# Designing a Minibinder Against a Pentapeptide Repeat Protein

The target was a pentapeptide repeat-containing protein from unclassified Streptomyces. Proteins of this family typically fold into a right-handed, four-sided β-helix.

Target sequence: MADTMSAMDKVVTAKEDLASRRRYAALQRESFDGGHLASMRLQQVWFTRCTFRRADLRQATLDGCRFKLCDLRGANLSGASLRGVCLAGCDLTGAGLRGRS

The binder was a 90-residue minibinder.

Starting design: MRRYLVDIDIEEPAEEFERFRRSPELRRLVRGYRVEPASAVPEDGRIRYTISVDVPEEDVDRFIRRVKEIARELGIDLREVTATPFIRLN

In silico complex, binder last:
């Protein structure tokens, strides 16, 4: 992108629920454990202290999303698109990542 | 080489956050690093603003010291500066 549109000039904000929070959203301390999130498309969504234990995220498009201090144990990310995803302090024990891009 | 996500937290008012975020001093400091979009999230009845920067491990201590210096020079009260090891997927 051009220098005049630097990432520092963009701000993500809190929103109510995941289905309506598909772009430039910040979510904190929410549980999506066992969630049916396959093929979901998100852009620049930041998760802090959220849980996705055994969540179904197969084929999700999560490019540019950030997961900070999240619990992803047993999450199924098979076939998910994860380009540019940031993982800070996350637990990925048992997470399925086969075939991701 | 381990990389850290350095989160710089500032409480309301928004004017103080904007003054810090737009300062030439901070922009010069972060020019050599990847900066994430900032966040504005309600916490404890106030809005907490966070600027996040991708910093290699060898630079973290110096980066944080410089951030704190810039805030002091501008009269801005930082709530917290933290560094969390992270990875960015390709």
């Amino acid at each position: 992108m051009a220098d005049t549109m630097s990432a520092m000039d963009k701000v993500v904000t809190a929103k109510e629920d995941l289905a309506s929070r598909r772009r430039y959203a910040a979510l904190q301390r929410e549980s999506f454990d066992g969630g049916h999130l396959a093929s979901m498309r998100l852009q620049q969504v930041w998760f802090t202290r959220c849980t996705f234990r055994r969540a179904d995220l197969r084929q999700a498009t999560l490019d540019g999303c950030r997961f900070k201090l999240c619990d992803l144990r047993g999450a199924n990310l098979s076939g998910a698109s994860l380009r540019g995803v940031c993982l800070a302090g996350c637990d990925l024990t048992g997470a399925g990542l086969r075939g991701r891009s | 080489m381990r990389r850290y996500l350095v989160d710089i937290d500032i409480e309301e008012p928004a004017e103080e956050f904007e003054r810090f975020r737009r300062s030439p001093e901070l922009r010069r400091l972060v020019r050599g690093y990847r900066v994430e979009p900032a966040s504005a999230v309600p916490e404890d009845g106030r809005i907490r603003y966070t600027i996040s920067v991708d910093v290699p491990e060898e630079d973290v201590d110096r980066f944080i010291r410089r951030v704190k210096e810039i805030a002091r020079e501008l009269g801005i009260d930082l709530r917290e500066v933290t560094a969390t090891p992270f990875i960015r997927l390709n």

The starting design met the target along two strands. In binder strand 4, F86 and L89 packed on a nonpolar patch (target L82, V85, C86, L87 and A88), while backbone hydrogen bonds joined the two chains. Binder strand 2 and the loop before it ran beside target K10 to A14 and W46. Around these, binder D7 paired with target R66 and K68, and binder R21 and R27 reached target D9.

Every structure and outcome here was computed; nothing was measured in a laboratory. "The template" means the best design so far, and each mutant was compared with it.

## 1. S39E

This change sat in binder strand 2, where S39 made only slight contact with target V11, V12 and W46. What would a longer, negatively charged side chain do there?

The mutant was predicted to destabilize the complex, so the template stayed. E39 packed on W46 and formed a salt bridge with K68, but binder P42 lost its contact with A14. Perhaps the new salt bridge did not repay the cost of placing a charge beside nonpolar V11 and V12.

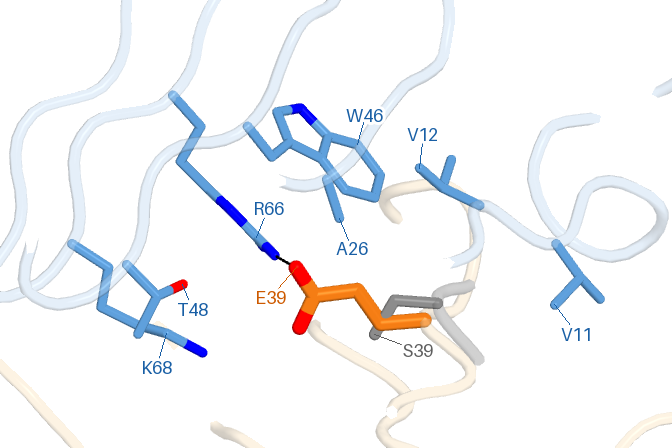
S39E, with the old side chain in gray, the new one in orange and target residues, including V11, V12, W46 and K68, in blue. Dashes in these pictures mark polar contacts in a single prediction; the text follows the consensus of the predictions, so the two can differ.

## 2. D7T, A38V, E43D, F86Y

Four changes came together. D7 held R66 and K68 by salt bridges, A38 shared backbone hydrogen bonds with K10 and V12, E43 paired with R29, and F86 packed on C86 and A88.

This mutant was far inferior by the score, and the template was kept. The model gave no dependable arrangement, so no new contacts can be read. One likely contributor was D7T, which removed the negative charge facing two positive target residues, but the four effects cannot be separated.

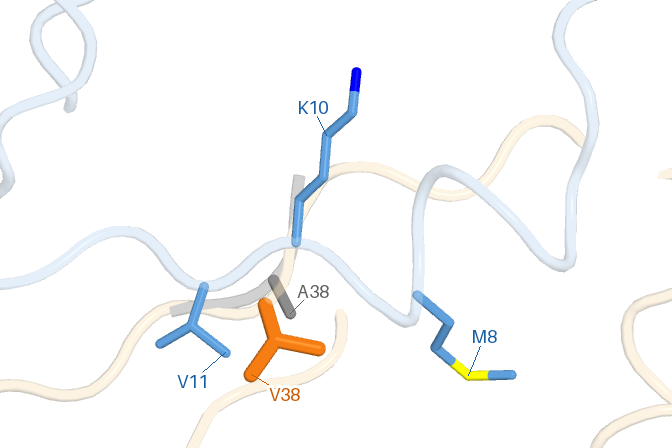
A38V beside target M8, K10 and V11.

## 3. A40G

A40, in binder strand 2, shared a backbone hydrogen bond with target V12. Glycine keeps the backbone but removes the methyl side chain.

The change was predicted to destabilize the complex, and the template remained. G40 kept the bond to V12 and gained another with A14, yet R27 lost its packing on M8 and P42 its packing on A14. Glycine's extra flexibility may have loosened the strand, though the contacts at position 40 itself do not show it.

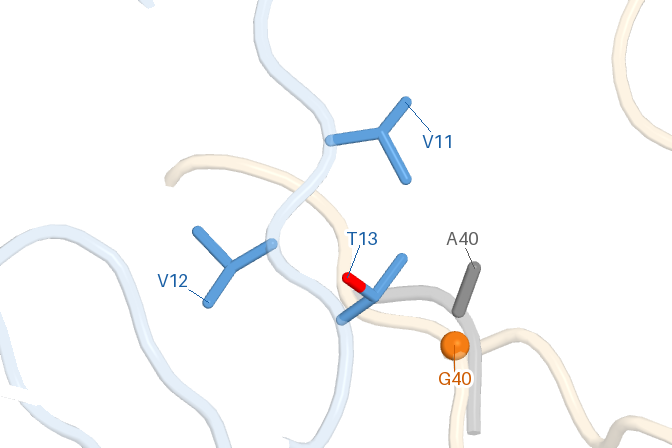
A40G beside target V11, V12 and T13.

## 4. A38K, P85N, F86Q

A38 made backbone hydrogen bonds with K10 and V12, P85 only brushed L87, A88 and G89, and F86 packed on C86 and A88.

By the score this mutant was inferior; the template did not change. K38 had only slight contact with K10, while N85 gained a backbone hydrogen bond with G89 and Q86 still packed on C86 and A88. R21 lost its contacts with D9, and R27 its packing on M8. Placing K38 near K10, a like charge, was one possible cost among the three changes.

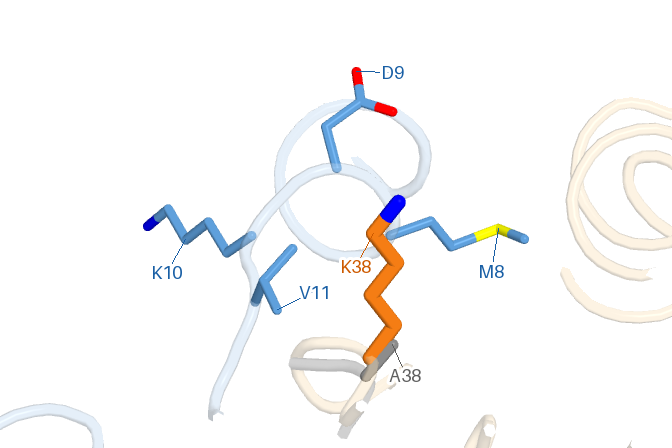
A38K beside target M8, D9, K10 and V11.

## 5. S39I, F86I, L89W

This mutant enlarged S39, which lay lightly against V11, V12 and W46, and replaced two strand 4 residues: F86, on C86 and A88, and L89, on L82, V85 and L87.

The set was predicted to destabilize the complex, leaving the template in place. I39 packed on A26 and W46, and I86 added L87 to its contacts. W89 kept its backbone bonds but lost its packing on V85, and R27, P42 and R88 each lost a contact elsewhere. Tryptophan's bulk may have fitted poorly at 89, but no single change was isolated.

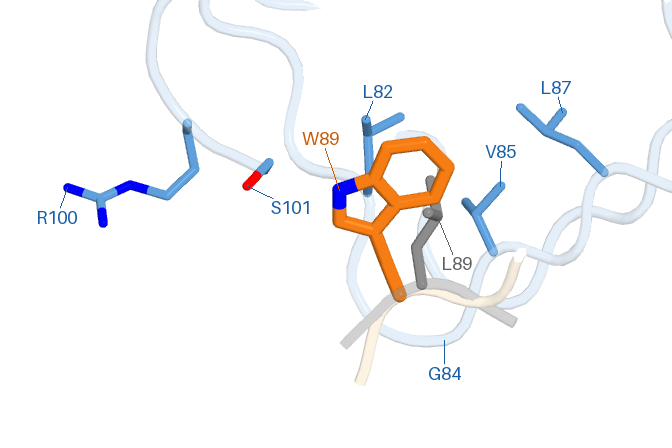
L89W beside target L82, G84, V85 and L87.

## 6. E36D, R88Q, L89M

E36, in the loop, packed on W46; R88 packed on G84 and C86; L89 packed on L82, V85 and L87.

The mutant ranked inferior by the score, and the template carried on. D36 still packed on W46, Q88 kept G84 but lost C86, and M89 held its old contacts and added R100. These small shifts do not clearly explain the result.

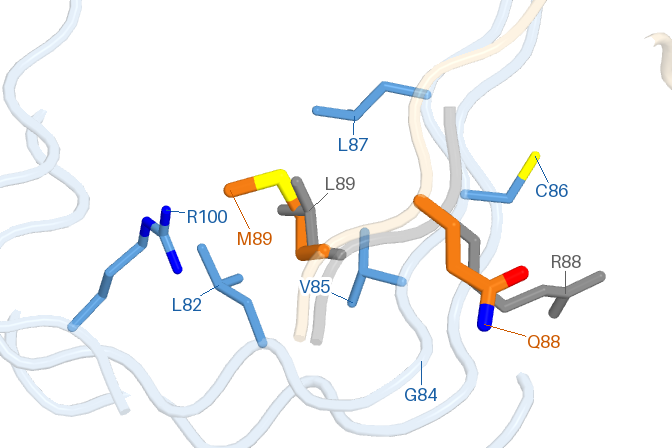
L89M and R88Q beside target L82, G84, C86 and R100.

## 7. R21V, F86Y, L89M

R21, in binder helix 1, packed on M8 and D9, hydrogen-bonded to their backbones and formed a salt bridge with D9. The other changes altered F86, on C86 and A88, and L89, on L82, V85 and L87.

Again the complex was predicted to be destabilized, and the template was retained. V21 had no lasting contact with the target, and the binder shifted, losing contacts with M8 and K10. Y86 kept its packing, and M89 added R100. Loss of R21's charge opposite D9 was a plausible contributor.

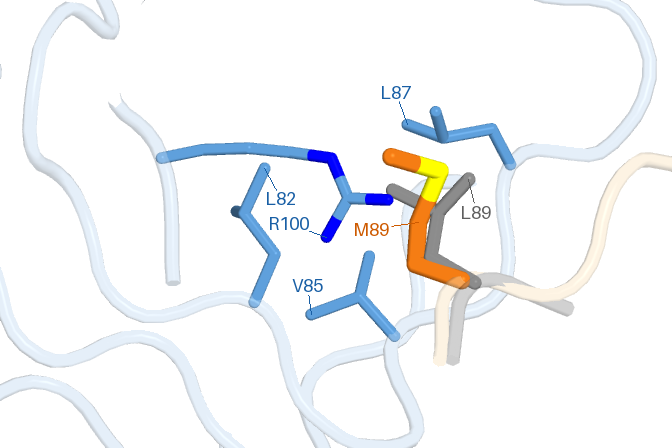
L89M beside target L82, V85, L87 and R100.

## 8. F86M

Here F86 changed alone. Its aromatic ring packed on C86 and A88.

This mutant was superior by the score and became the new template. M86 packed on the same two residues. Nearby, L5 gained contact with A88, while R88 lost C86 but gained a side-chain hydrogen bond to the backbone of G84. A slimmer, unbranched nonpolar side chain probably suited this patch of small residues better than a ring.

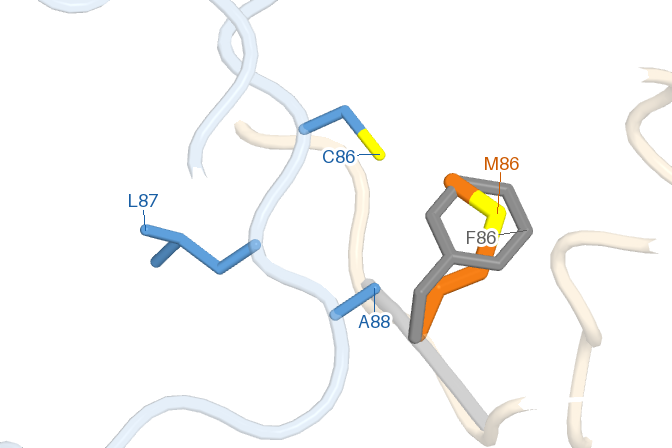
F86M beside target C86, L87 and A88.

## 9. L89I

L89 packed on L82, V85 and L87 and shared backbone hydrogen bonds with G84 and V85. Isoleucine is equally nonpolar and similar in size.

The score barely distinguished this mutant from the template, which was kept. I89 preserved every listed contact, as expected from such similar chemistry.

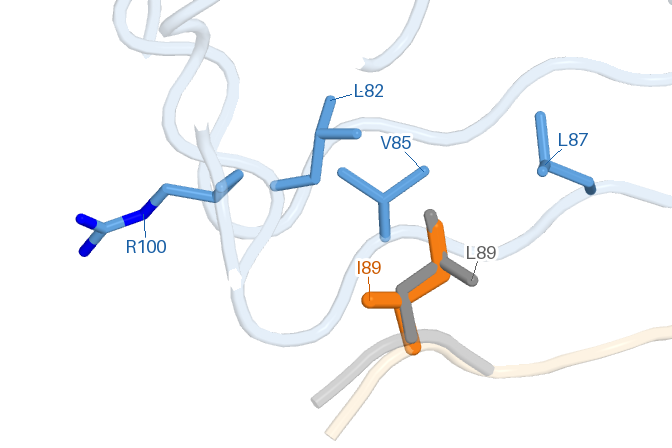
L89I beside target L82, V85, L87 and R100.

## 10. E36I, T84S, I87V

E36 packed on W46, T84 packed on A88, and I87 shared a backbone hydrogen bond with L87. Two of the three changes trimmed side chains in strand 4.

The mutant was predicted to destabilize the complex severely, so the template stood. No reliable placement emerged, leaving neither new contacts to inspect nor any way to assign the loss.

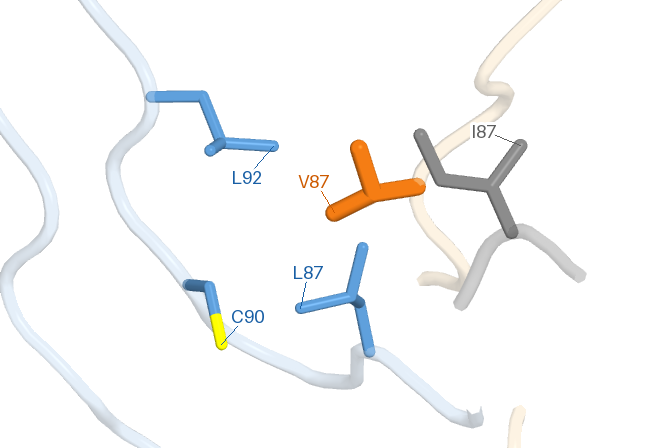
I87V beside target L87, C90 and L92.

## 11. E36M, A38E, M86F

This mutant changed E36, on W46, and A38, which was bonded to the backbones of K10 and V12. It also returned position 86, on C86 and A88, to phenylalanine.

It scored far below the template, which was not replaced. M36 only grazed R66 and C86, E38 held no lasting contact, and F86 kept its packing. The binder shifted, and L5 and R88 lost the contacts gained with M86. A charge at 38, near nonpolar V11 and V12, may have contributed.

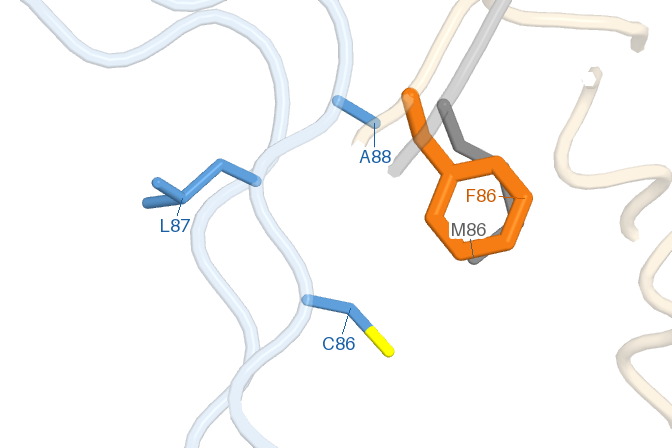
M86F beside target C86, L87 and A88.

## 12. S52D

S52, in binder strand 3, hydrogen-bonded to R66. Aspartate offered a negative charge to the same positive region.

Even so, the change was predicted to destabilize the complex, and the template remained. D52 formed salt bridges with R66 and K68, but D7 lost its own with R66, and R88 lost its bond to G84. Two neighboring acids probably competed for the same partners.

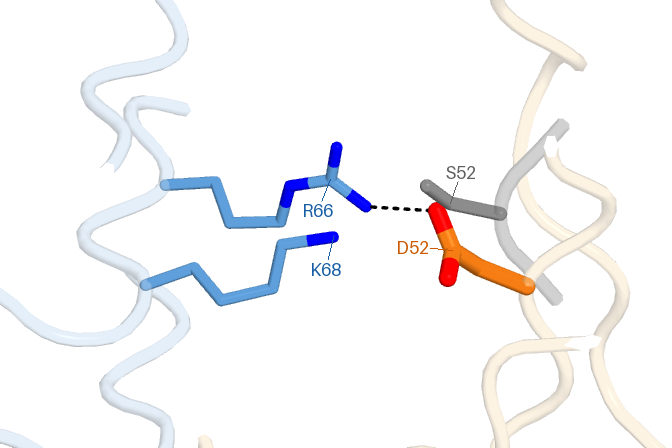
S52D beside target R66 and K68.

## 13. P37G, S39M, V41I, T82E

P37 packed on K10 and W46, S39 on W46, and V41 on Q28, while T82 came only lightly near K68.

The combination was superior by the score and became the template. G37 retained only slight contact with W46, but M39 packed on Y24 and W46, I41 on A26 and W46, and E82 formed a salt bridge with K68. Larger nonpolar side chains against aromatic W46 offer a likely reason, though the four changes were not separated.

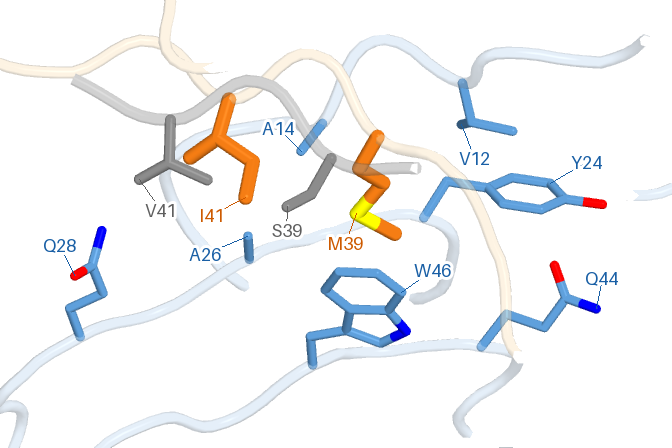
S39M and V41I beside target Y24, A26, Q28 and W46.

## 14. D7E, M39I, I41V

D7 formed salt bridges with R66 and K68, M39 packed on Y24 and W46, and I41 packed on A26 and W46.

This mutant was far inferior by the score; the template was unchanged. E7 kept both salt bridges, I39 exchanged Y24 for A26, and V41 moved to A14 and Q28, losing W46. P42 lost A14 and E16. Reduced packing around W46 and Y24 may have hurt, but the contacts do not account for so large a drop.

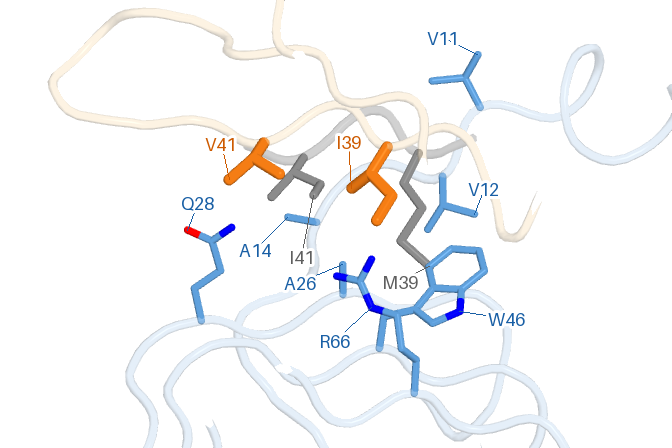
M39I and I41V beside target A14, A26, Q28 and W46.

## 15. A38P, I47T, D61E

A38 packed on V11 and shared a backbone hydrogen bond with V12. I47 and D61 had no steady contact with the target.

The complex was predicted to be about as stable as before, and the template was kept. P38 lost its steady contacts, F17 lost V11, and R21 lost M8, while M39 gained A26. Why these losses cost so little is not evident.

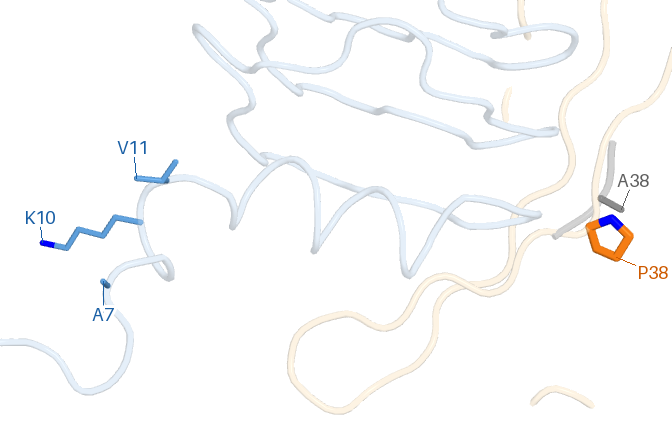
A38P beside target A7, K10 and V11.

## 16. R3Y, A38P, V53A

A38P appeared again, with two different partners. A38 touched V11 and V12 as before; R3 and V53 did not steadily touch the target.

This mutant was predicted to stabilize the complex and became the template. P38 kept the packing on V11 and the backbone bond with V12. L5 gained K68, and R88 regained its bond to the backbone of G84, although R21, V30 and S52 each lost a contact. Since A38P had brought no gain in its earlier set, proline alone cannot be credited.

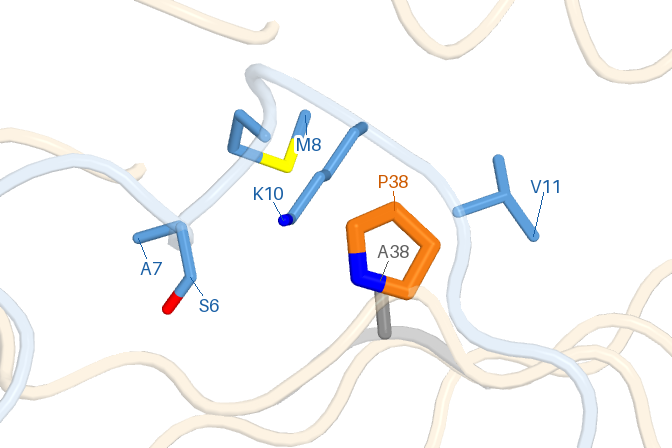
A38P beside target A7, M8, K10 and V11.

## 17. M39V, M86W, L89R

M39 packed on A14, Y24 and W46, M86 on C86 and A88, and L89 on L82, V85 and L87.

The mutant was far inferior by the score, and the template held. The model found no trustworthy placement. L89R would have brought a positive charge to a nonpolar patch, a likely problem, but the other changes may have mattered too.

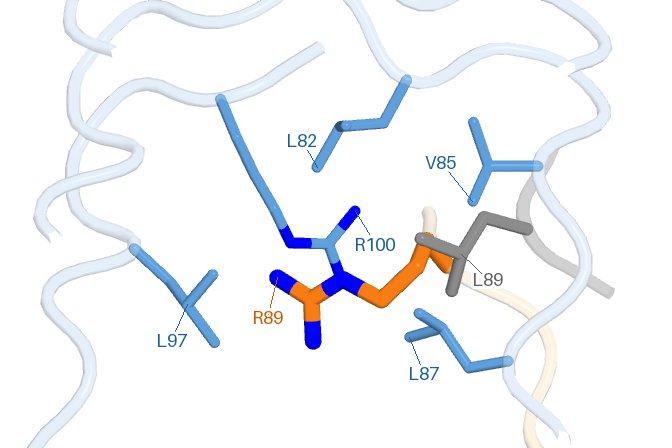
L89R, laid onto the earlier design's pose, beside target L82, V85, L87 and R100.

## 18. L5W, L26F, V35A, M86I

L5 packed on R66, K68, C86 and A88; L26 on M8; V35 on A7; and M86 on C86 and A88.

The four changes together were predicted to destabilize the complex strongly, so the template survived. No dependable pose was available. Tryptophan's bulk at 5 might have crowded the interface, but this remains a guess.

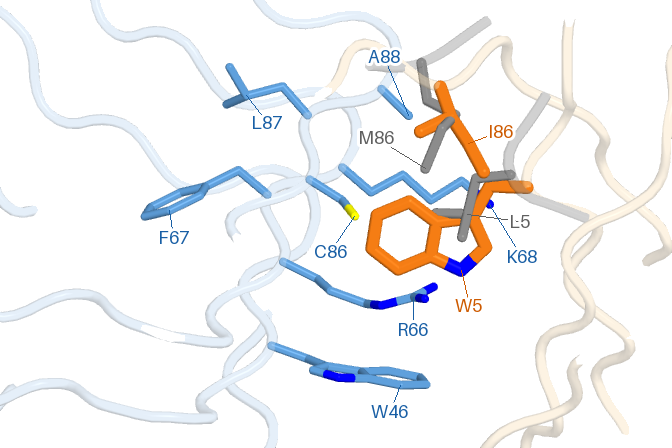
L5W and M86I beside target R66, K68, C86 and A88.

## 19. P38V, I41V, E82K

P38 packed on V11 and bonded through its backbone to V12, I41 packed on A26 and W46, and E82 formed salt bridges with R49 and K68.

This mutant was inferior by the score and did not replace the template. V38 kept its contacts and added M8, but V41 lost W46, and K82 sat near R49. Repulsion between those like charges was a likely contributor.

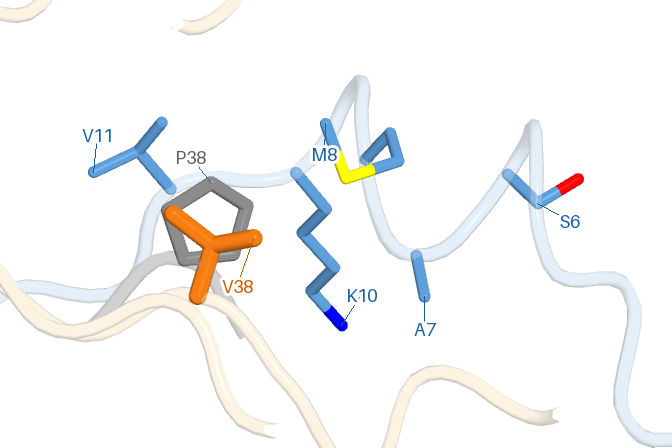
P38V beside target A7, M8, K10 and V11.

## The final design

The best design was the mutant carrying R3Y, A38P and V53A, on top of F86M and then P37G, S39M, V41I and T82E. It was predicted to be far superior to the starting design.

Final design: MRYYLVDIDIEEPAEEFERFRRSPELRRLVRGYRVEGPMAIPEDGRIRYTISADVPEEDVDRFIRRVKEIARELGIDLREVEATPMIRLN

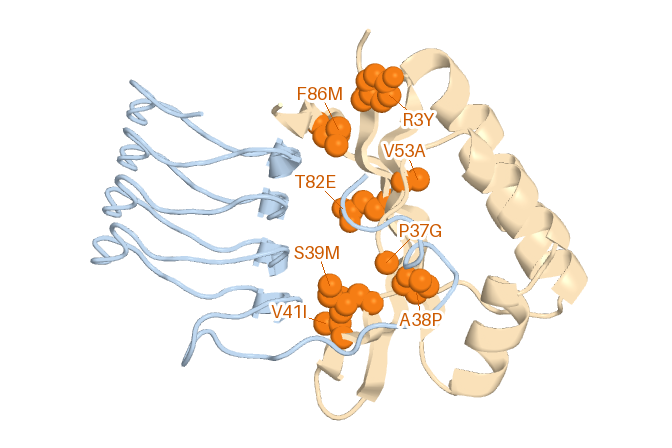
The whole final complex, with the target in pale blue, the binder in pale orange and the side chains that differ from the start as orange spheres.

## What this target wants from a binder

The predictions favor a nonpolar strand 4. Position 86, facing target C86 and A88, is the best-supported lesson: methionine beat phenylalanine when tested alone. The sets that placed Y, Q, I, F or W there all lost, though their partners may share the blame. At 89, against L82, V85 and L87, leucine and isoleucine were nearly interchangeable; the sets with M, W or R lost.

Around target W46, the predictions favor M39 and I41, which arrived together in a winning set. Sets that later shortened or branched these side chains fell behind, but none isolated either position. E39, tested alone, also lost.

Charge should be matched and not overloaded. D7 faces R66 and K68, and E82 faces R49 and K68; sets altering either one lost. Adding D52 by itself was unfavorable despite its new salt bridges. R21 and R27 meet the M8 and D9 region, where an arginine's reach and charge seem useful.

Next to target V11 and V12, A40 is worth keeping, since glycine alone did worse. At 38, proline was tolerated or part of a gain, while sets with K, E or V lost. The main things to avoid are charge against the nonpolar patch, like charges face to face, and crowded acids around R66.